Q: The target is an acylphosphatase from Bacillota: MKPIEALKSARNTYICHQVNRVRLPDFEENRFVRRHITFHGRVQKVGFRIELAQMAERLELTGWVKNAENGEVIAEVQGFESRIRFLLKFMNSLKRIKIRKMDNKPHSIREDETTFKIL

The starting design is a 78-residue minibinder: MSRRELLEAVLEAVAEYVRRNREGLARKAAGRLERALADPRAAGMTVSEVRRKYVPRKLRPVYNYLLYRARQRRAARQ

Structure prediction before any mutation:
Amino acid sequence: MKPIEALKSARNTYICHQVNRVRLPDFEENRFVRRHITFHGRVQKVGFRIELAQMAERLELTGWVKNAENGEVIAEVQGFESRIRFLLKFMNSLKRIKIRKMDNKPHSIREDETTFKIL
Amino acid sequence: MSRRELLEAVLEAVAEYVRRNREGLARKAAGRLERALADPRAAGMTVSEVRRKYVPRKLRPVYNYLLYRARQRRAARQ
Repeated sequence: MKPIEALKSARNTYICHQVNRVRLPDFEENRFVRRHITFHGRVQKVGFRIELAQMAERLELTGWVKNAENGEVIAEVQGFESRIRFLLKFMNSLKRIKIRKMDNKPHSIREDETTFKIL
Repeated sequence: MSRRELLEAVLEAVAEYVRRNREGLARKAAGRLERALADPRAAGMTVSEVRRKYVPRKLRPVYNYLLYRARQRRAARQ
């Protein structure tokens, strides 16, 4: 493993460890929805996708997250709306990541989705 | 539909989904959910307690979707 890859792996491990320490509230089992979200700002090359995916898994959400060519991050997130709202508040609270704007649109529910993936 | 009947419908739907998908973890979860339906102790448990005891963490997003579907069916029956 090259030194730069070792540093990225250590960062990802640290991010996952920090996410796993977040205390989760009790969530209301409210509306079950899917959202298409575009994140604008300093959101690439800062561990954004790893952090979002790890928290989404803790929140029992499904979907995916990917980098877009224009420097944005795009995600589709599915589950109870209370948990999606927590995810977005969590991502906004991170000092390392600068979200300037979020575009959040409704999307139809996918029936066969069981995981959250980094694309 | 009573709370127990709703829970039983959700557990049956999860078991069917698991059988169709043929994953090893999913098949194990189907067996555990079938045993939960037969367990008199599950009759006194909340939905959250059943989920924590019988639904593996990786399958909980599927359980959440199926719970949502069961609630829709219950609302439609009025």

Where do they meet?

A: Mostly along binder helix 5. Its N64, Y65, L67 and Y68 cover a hydrophobic patch formed by target F32, F80 and I109. Acidic target residues lie nearby, including E29, E111 and E60, which forms a salt bridge with binder R51. All structures and effects described here come from computation, not from experiment.

Q: What does N64T do in the binder?

A: Predicted binding is weaker. The asparagine hydrogen-bonds to target E60 and rests against F80, while the threonine candidate cannot be placed reliably. Its branching near the backbone may suit this helix poorly.

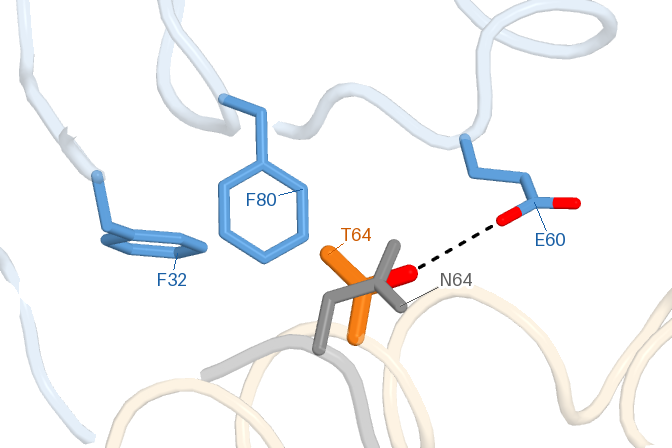
N64T beside target F32, E60 and F80, with the old side chain gray, the new one orange and target residues blue. Throughout, dashed lines are the polar contacts of just the one model drawn; a bond that most other predictions lack is treated as absent in the text.

Q: And removing that side chain with N64G?

A: Expected affinity is about the same, so N64 stays. Glycine loses the hydrogen bond and only grazes target F32 and F80, which suggests that losing this bond does not by itself explain the threonine result.

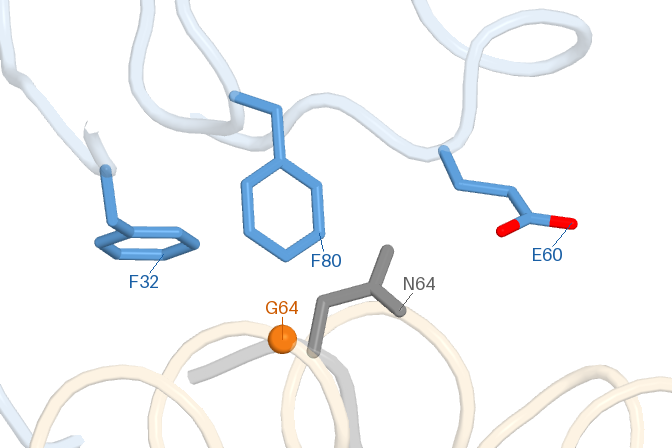
N64G with target F32, E60 and F80.

Q: What about P61K/N64I?

A: The pair is predicted to destabilize the complex. Binder P61 and N64 both contact target E60, and no dependable arrangement emerges for their replacements. Isoleucine branches like threonine, but either change could be responsible.

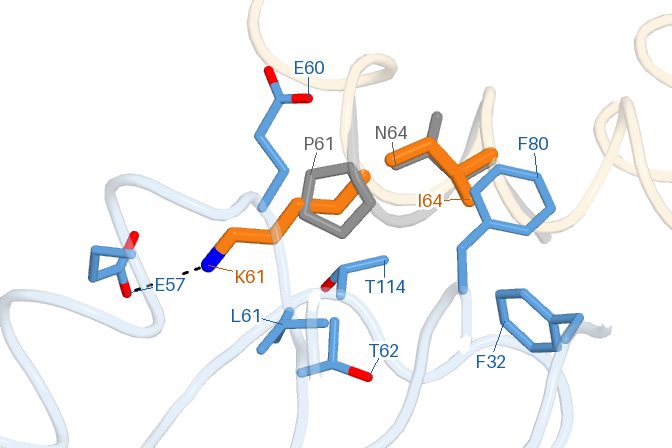
P61K/N64I with target residues including E60, T62 and F80.

Q: How does R60Q fare?

A: It is expected to reduce affinity. Binder R60 lies against target E60, where its positive charge may help. The glutamine candidate's position is too uncertain to compare contacts.

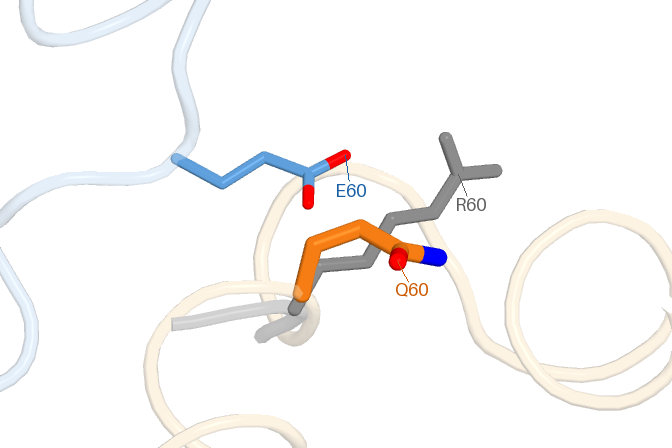
R60Q with target E60.

Q: What happens with Y68F?

A: Predicted binding is essentially unchanged, and Y68 remains. Either ring sits against target F32 and I109, so the hydroxyl appears to add little to this hydrophobic contact.

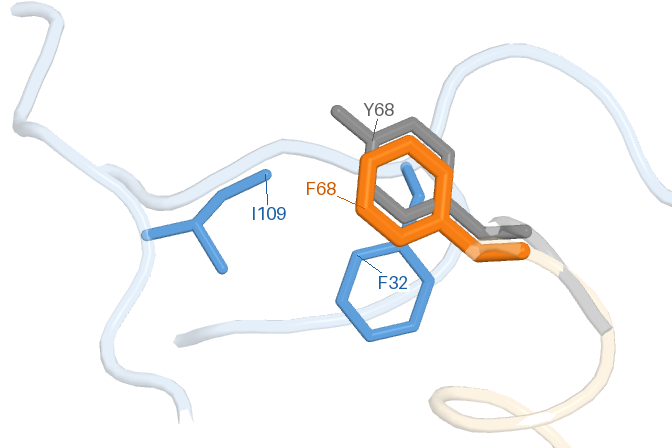
Y68F with target F32 and I109.

Q: And R57Q/R60T?

A: Together they are predicted to weaken binding. They remove a possible repulsion between binder R57 and target R58, but also the arginine lying against target E60. Without a trustworthy structure, the cause stays open.

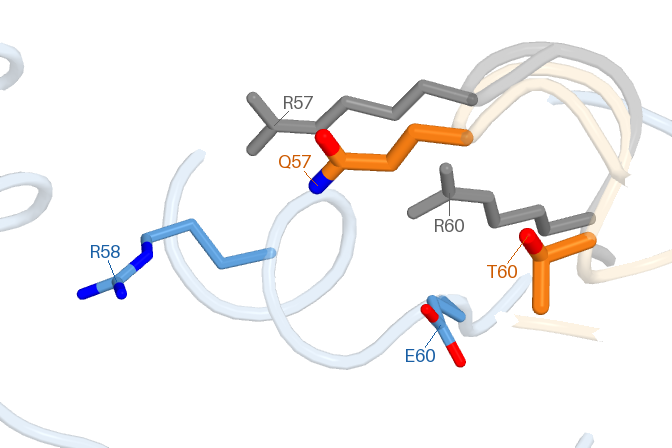
R57Q/R60T with target R58 and E60.

Q: What about R57M/R60F at the same positions?

A: Expected affinity holds level, and neither change is kept. Binder M57 has no lasting target contact, while F60 still leans on target E60. The ring may replace some of the arginine's packing, or relief of the repulsion at 57 may offset a loss.

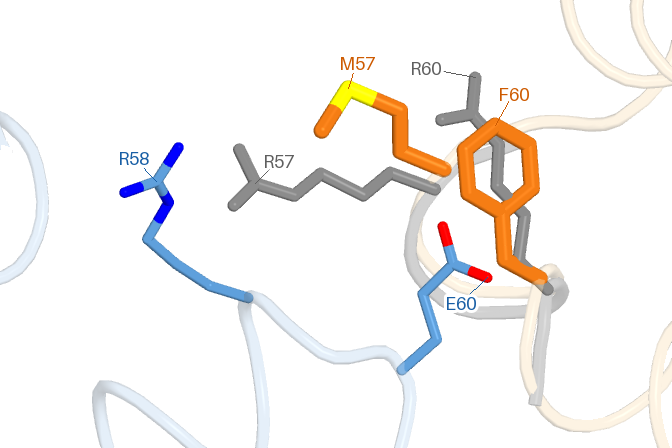
R57M/R60F with target R58 and E60.

Q: What comes of N21H/R74L?

A: Predicted binding is stronger, making this the best design so far. Binder N21, in a loop, has no stable partner, whereas histidine hydrogen-bonds to the acidic target residue D112. Position 74 makes no steady contact before or after. The new bond is a plausible reason, though neither change is tested alone.

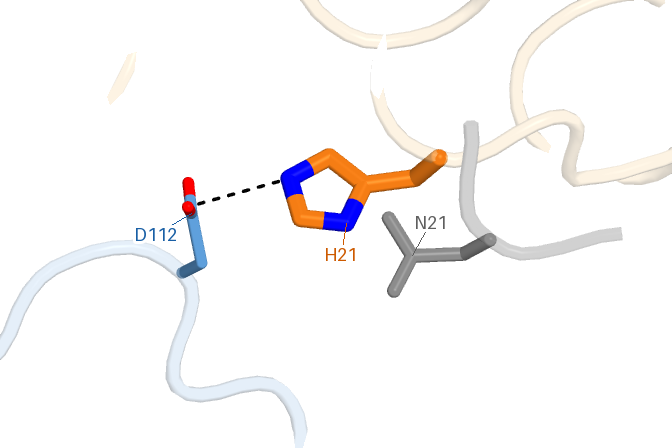
N21H with target D112.

Q: With those carried forward, what does A43K/S48E do?

A: It leaves predicted stability about the same and is not adopted. Binder position 43 stays out of contact, and S48 trades a hydrogen bond to target E29 for a negative charge beside it. Binder R71 loses its bond to the E29 backbone, but Y65 gains one to target E111, perhaps compensating.

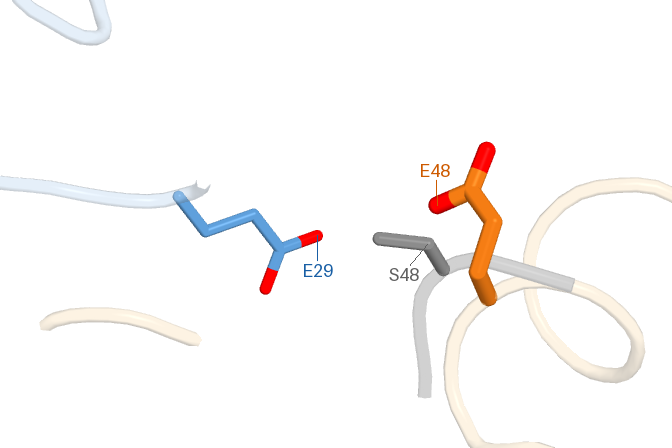
S48E with target E29.

Q: And P61R/N64S?

A: This candidate is expected to reduce affinity. Binder R61 exchanges proline's packing against target E60 and T62 for a salt bridge with target E57. Serine touches target F32 and F80 but lacks the hydrogen bond to E60, and binder R60 loses its E60 contact too. New links from binder R20 to target D112 and binder Y65 to target E111 apparently cannot make up for that.

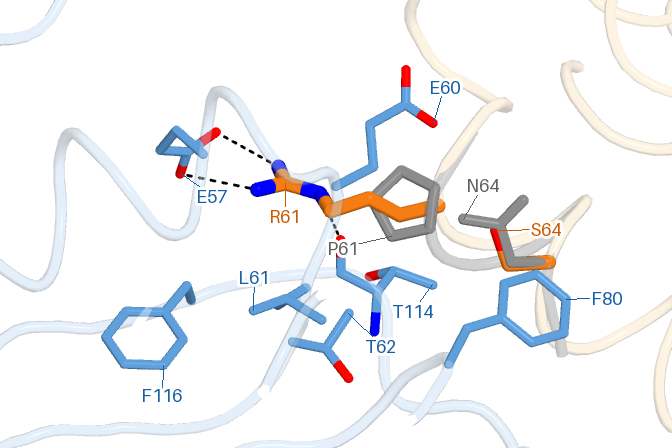
P61R/N64S with target residues including E57, E60, T62 and F80.

Q: What does L7F do?

A: It is predicted to strengthen binding greatly and joins the best design so far. Neither leucine nor phenylalanine here contacts the target steadily. Further along helix 1, however, binder Y17 now rests on target E111 and hydrogen-bonds to its backbone, while binder R20 forms a salt bridge with its side chain. The larger ring may shift how helix 1 sits, bringing both into reach.

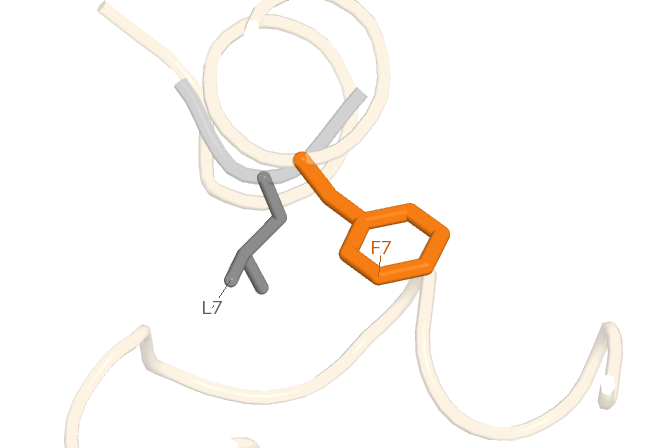
L7F, with no target residue near enough to be drawn.

Q: How about R60Y/R71L?

A: Predicted binding is far weaker. Tyrosine maintains contact with target E60, but leucine only brushes target E29, with which binder R71 by now forms a salt bridge. Binder R51 also loses its bridge to E29, and packing on target E111 and I109 diminishes, despite gains elsewhere. Removing two positive charges from an acidic site may be the cost.

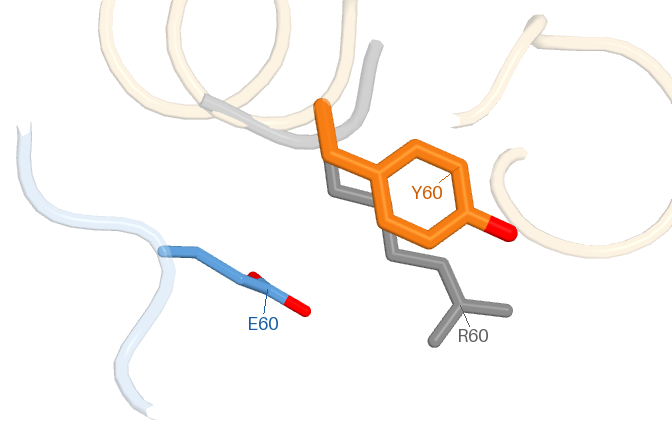
R60Y with target E60.

Q: What is the effect of Y17R/K58H?

A: It is predicted to destabilize the complex considerably. Arginine keeps the backbone hydrogen bond to target E111 but not the ring's packing, and histidine loses lysine's faint touch on target T114. Binder A26 leaves target D112 as binder L25 meets T114. The ring may matter, though the pair does not isolate it.

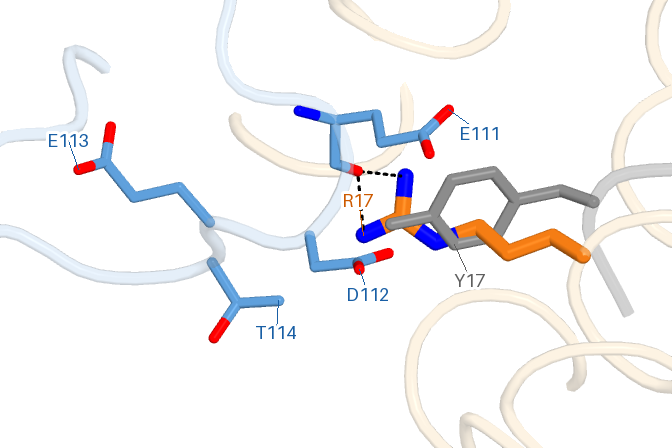
Y17R with target E111, D112, E113 and T114.

Q: And R20K?

A: Expected affinity is reduced. Lysine preserves the salt bridge with target E111, and binder H21 even gains contact with target D112, so the contacts do not explain the result.

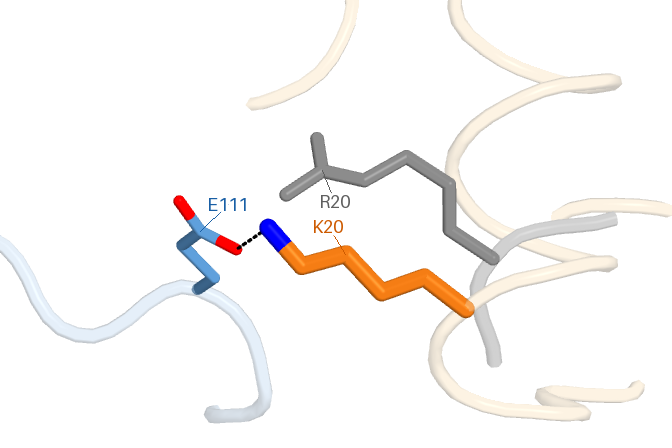
R20K with target E111.

Q: What happens with Y65W/L67Y?

A: These are predicted to weaken binding sharply. Tryptophan covers target F32, I109 and E111 as tyrosine does, but binder Y67 only skims target E29 and F80, where leucine sits against F80. Binder Y68 gains packing, while Y17 and A26 lose their hold on target E111 and D112. The added bulk may shift the binder.

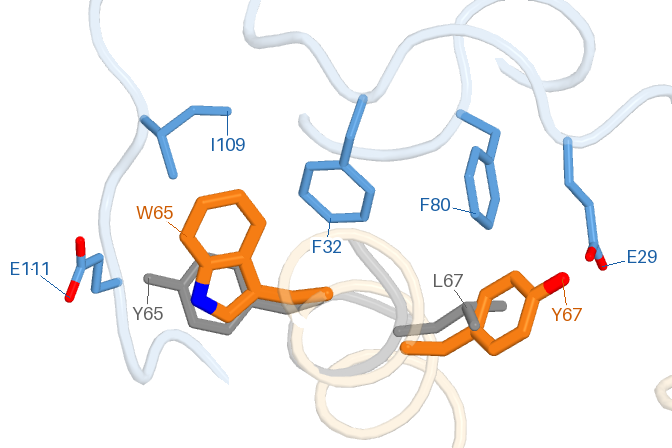
Y65W/L67Y with target E29, F32, F80, I109 and E111.

Q: What about R51F?

A: Predicted binding is much weaker. In the best design so far, binder R51 bridges both target E29 and E60, whereas phenylalanine finds no steady partner. Binder R52 picks up E60 and binder R20 pairs with target D112, but binder Y17 and A26 disengage. The double salt bridge seems to outweigh any repulsion from nearby target R83.

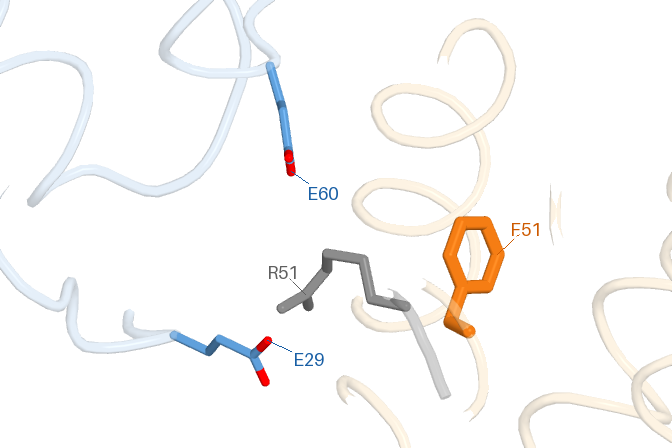
R51F with target E29 and E60.

Q: How does R20M/R71L fare?

A: It is expected to reduce affinity greatly. The arginines pair with target E111 and E29, respectively, which uncharged side chains cannot do. That is a likely cause, although no reliable structure emerges.

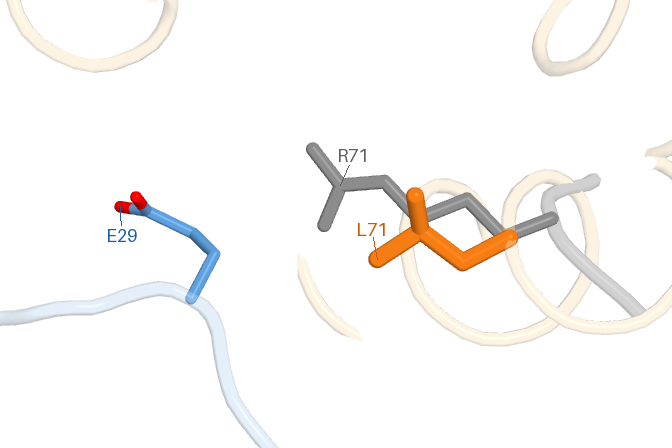
R71L with target E29.

Q: And R57K/Y65W?

A: The complex is predicted to be strongly destabilized. Lysine avoids the close approach to target R58, and tryptophan keeps tyrosine's partners. Despite some new contacts, binder R51 loses target E29 and binder Y68 loses target I109. Both candidates containing W65 fare badly, which casts suspicion on its size, but each carries a second change.

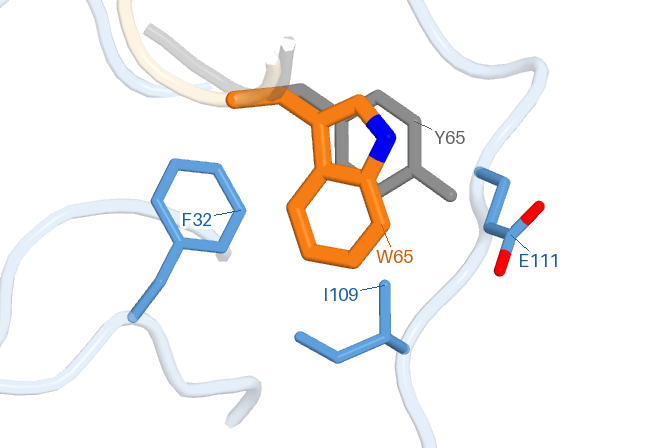
Y65W with target F32, I109 and E111.

Q: What does H21F do?

A: It is predicted to weaken binding substantially. Histidine now only grazes target E111, while phenylalanine lies against both E111 and D112. Binder L25 gains target T114, and binder A26 loses D112. A nonpolar ring may keep water from these acids without offering a hydrogen bond in return.

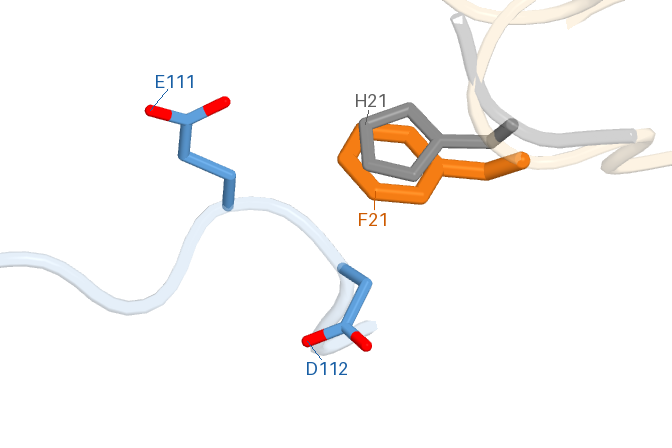
H21F with target E111 and D112.

Q: Which design is best overall?

A: The one carrying L7F/N21H/R74L, with far stronger predicted binding than the start and a confidently modelled interface: MSRRELFEAVLEAVAEYVRRHREGLARKAAGRLERALADPRAAGMTVSEVRRKYVPRKLRPVYNYLLYRARQRLAARQ

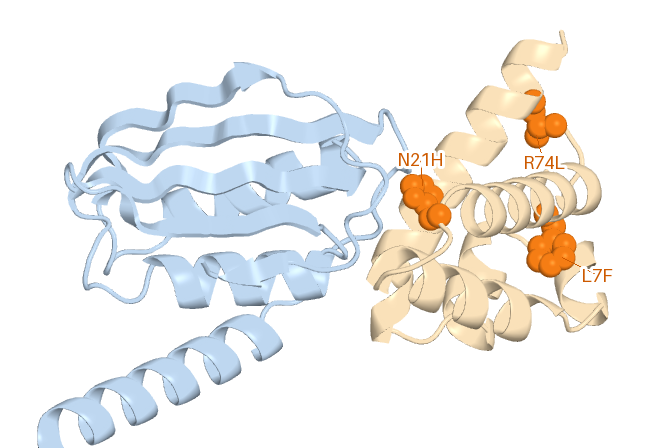
The whole complex, with the target pale blue, the binder pale orange and the side chains of L7F/N21H/R74L as orange spheres.

Q: What does this target want from a binder?

A: The predictions favor hydrophobic packing flanked by partners for the target's acids. Binder Y65 and Y68 cover target F32 and I109, with phenylalanine serving equally at 68, and binder L67 covers target F80. Binder R60, P61 and N64 gather around target E60. Arginines at binder 20, 51 and 71 supply salt bridges to target E111, E60 and E29. Binder Y17 holds target E111, apparently helped from a distance by binder F7, and histidine is preferred to phenylalanine at binder 21.

The predictions disfavor hydrophobic replacements for the bridging arginines, lysine at 20, glutamine at 60 and threonine at 64. Larger rings at 65 and 67 and replacements for P61 or Y17 also look unfavorable, though that evidence, like the evidence for R71, comes only from paired changes.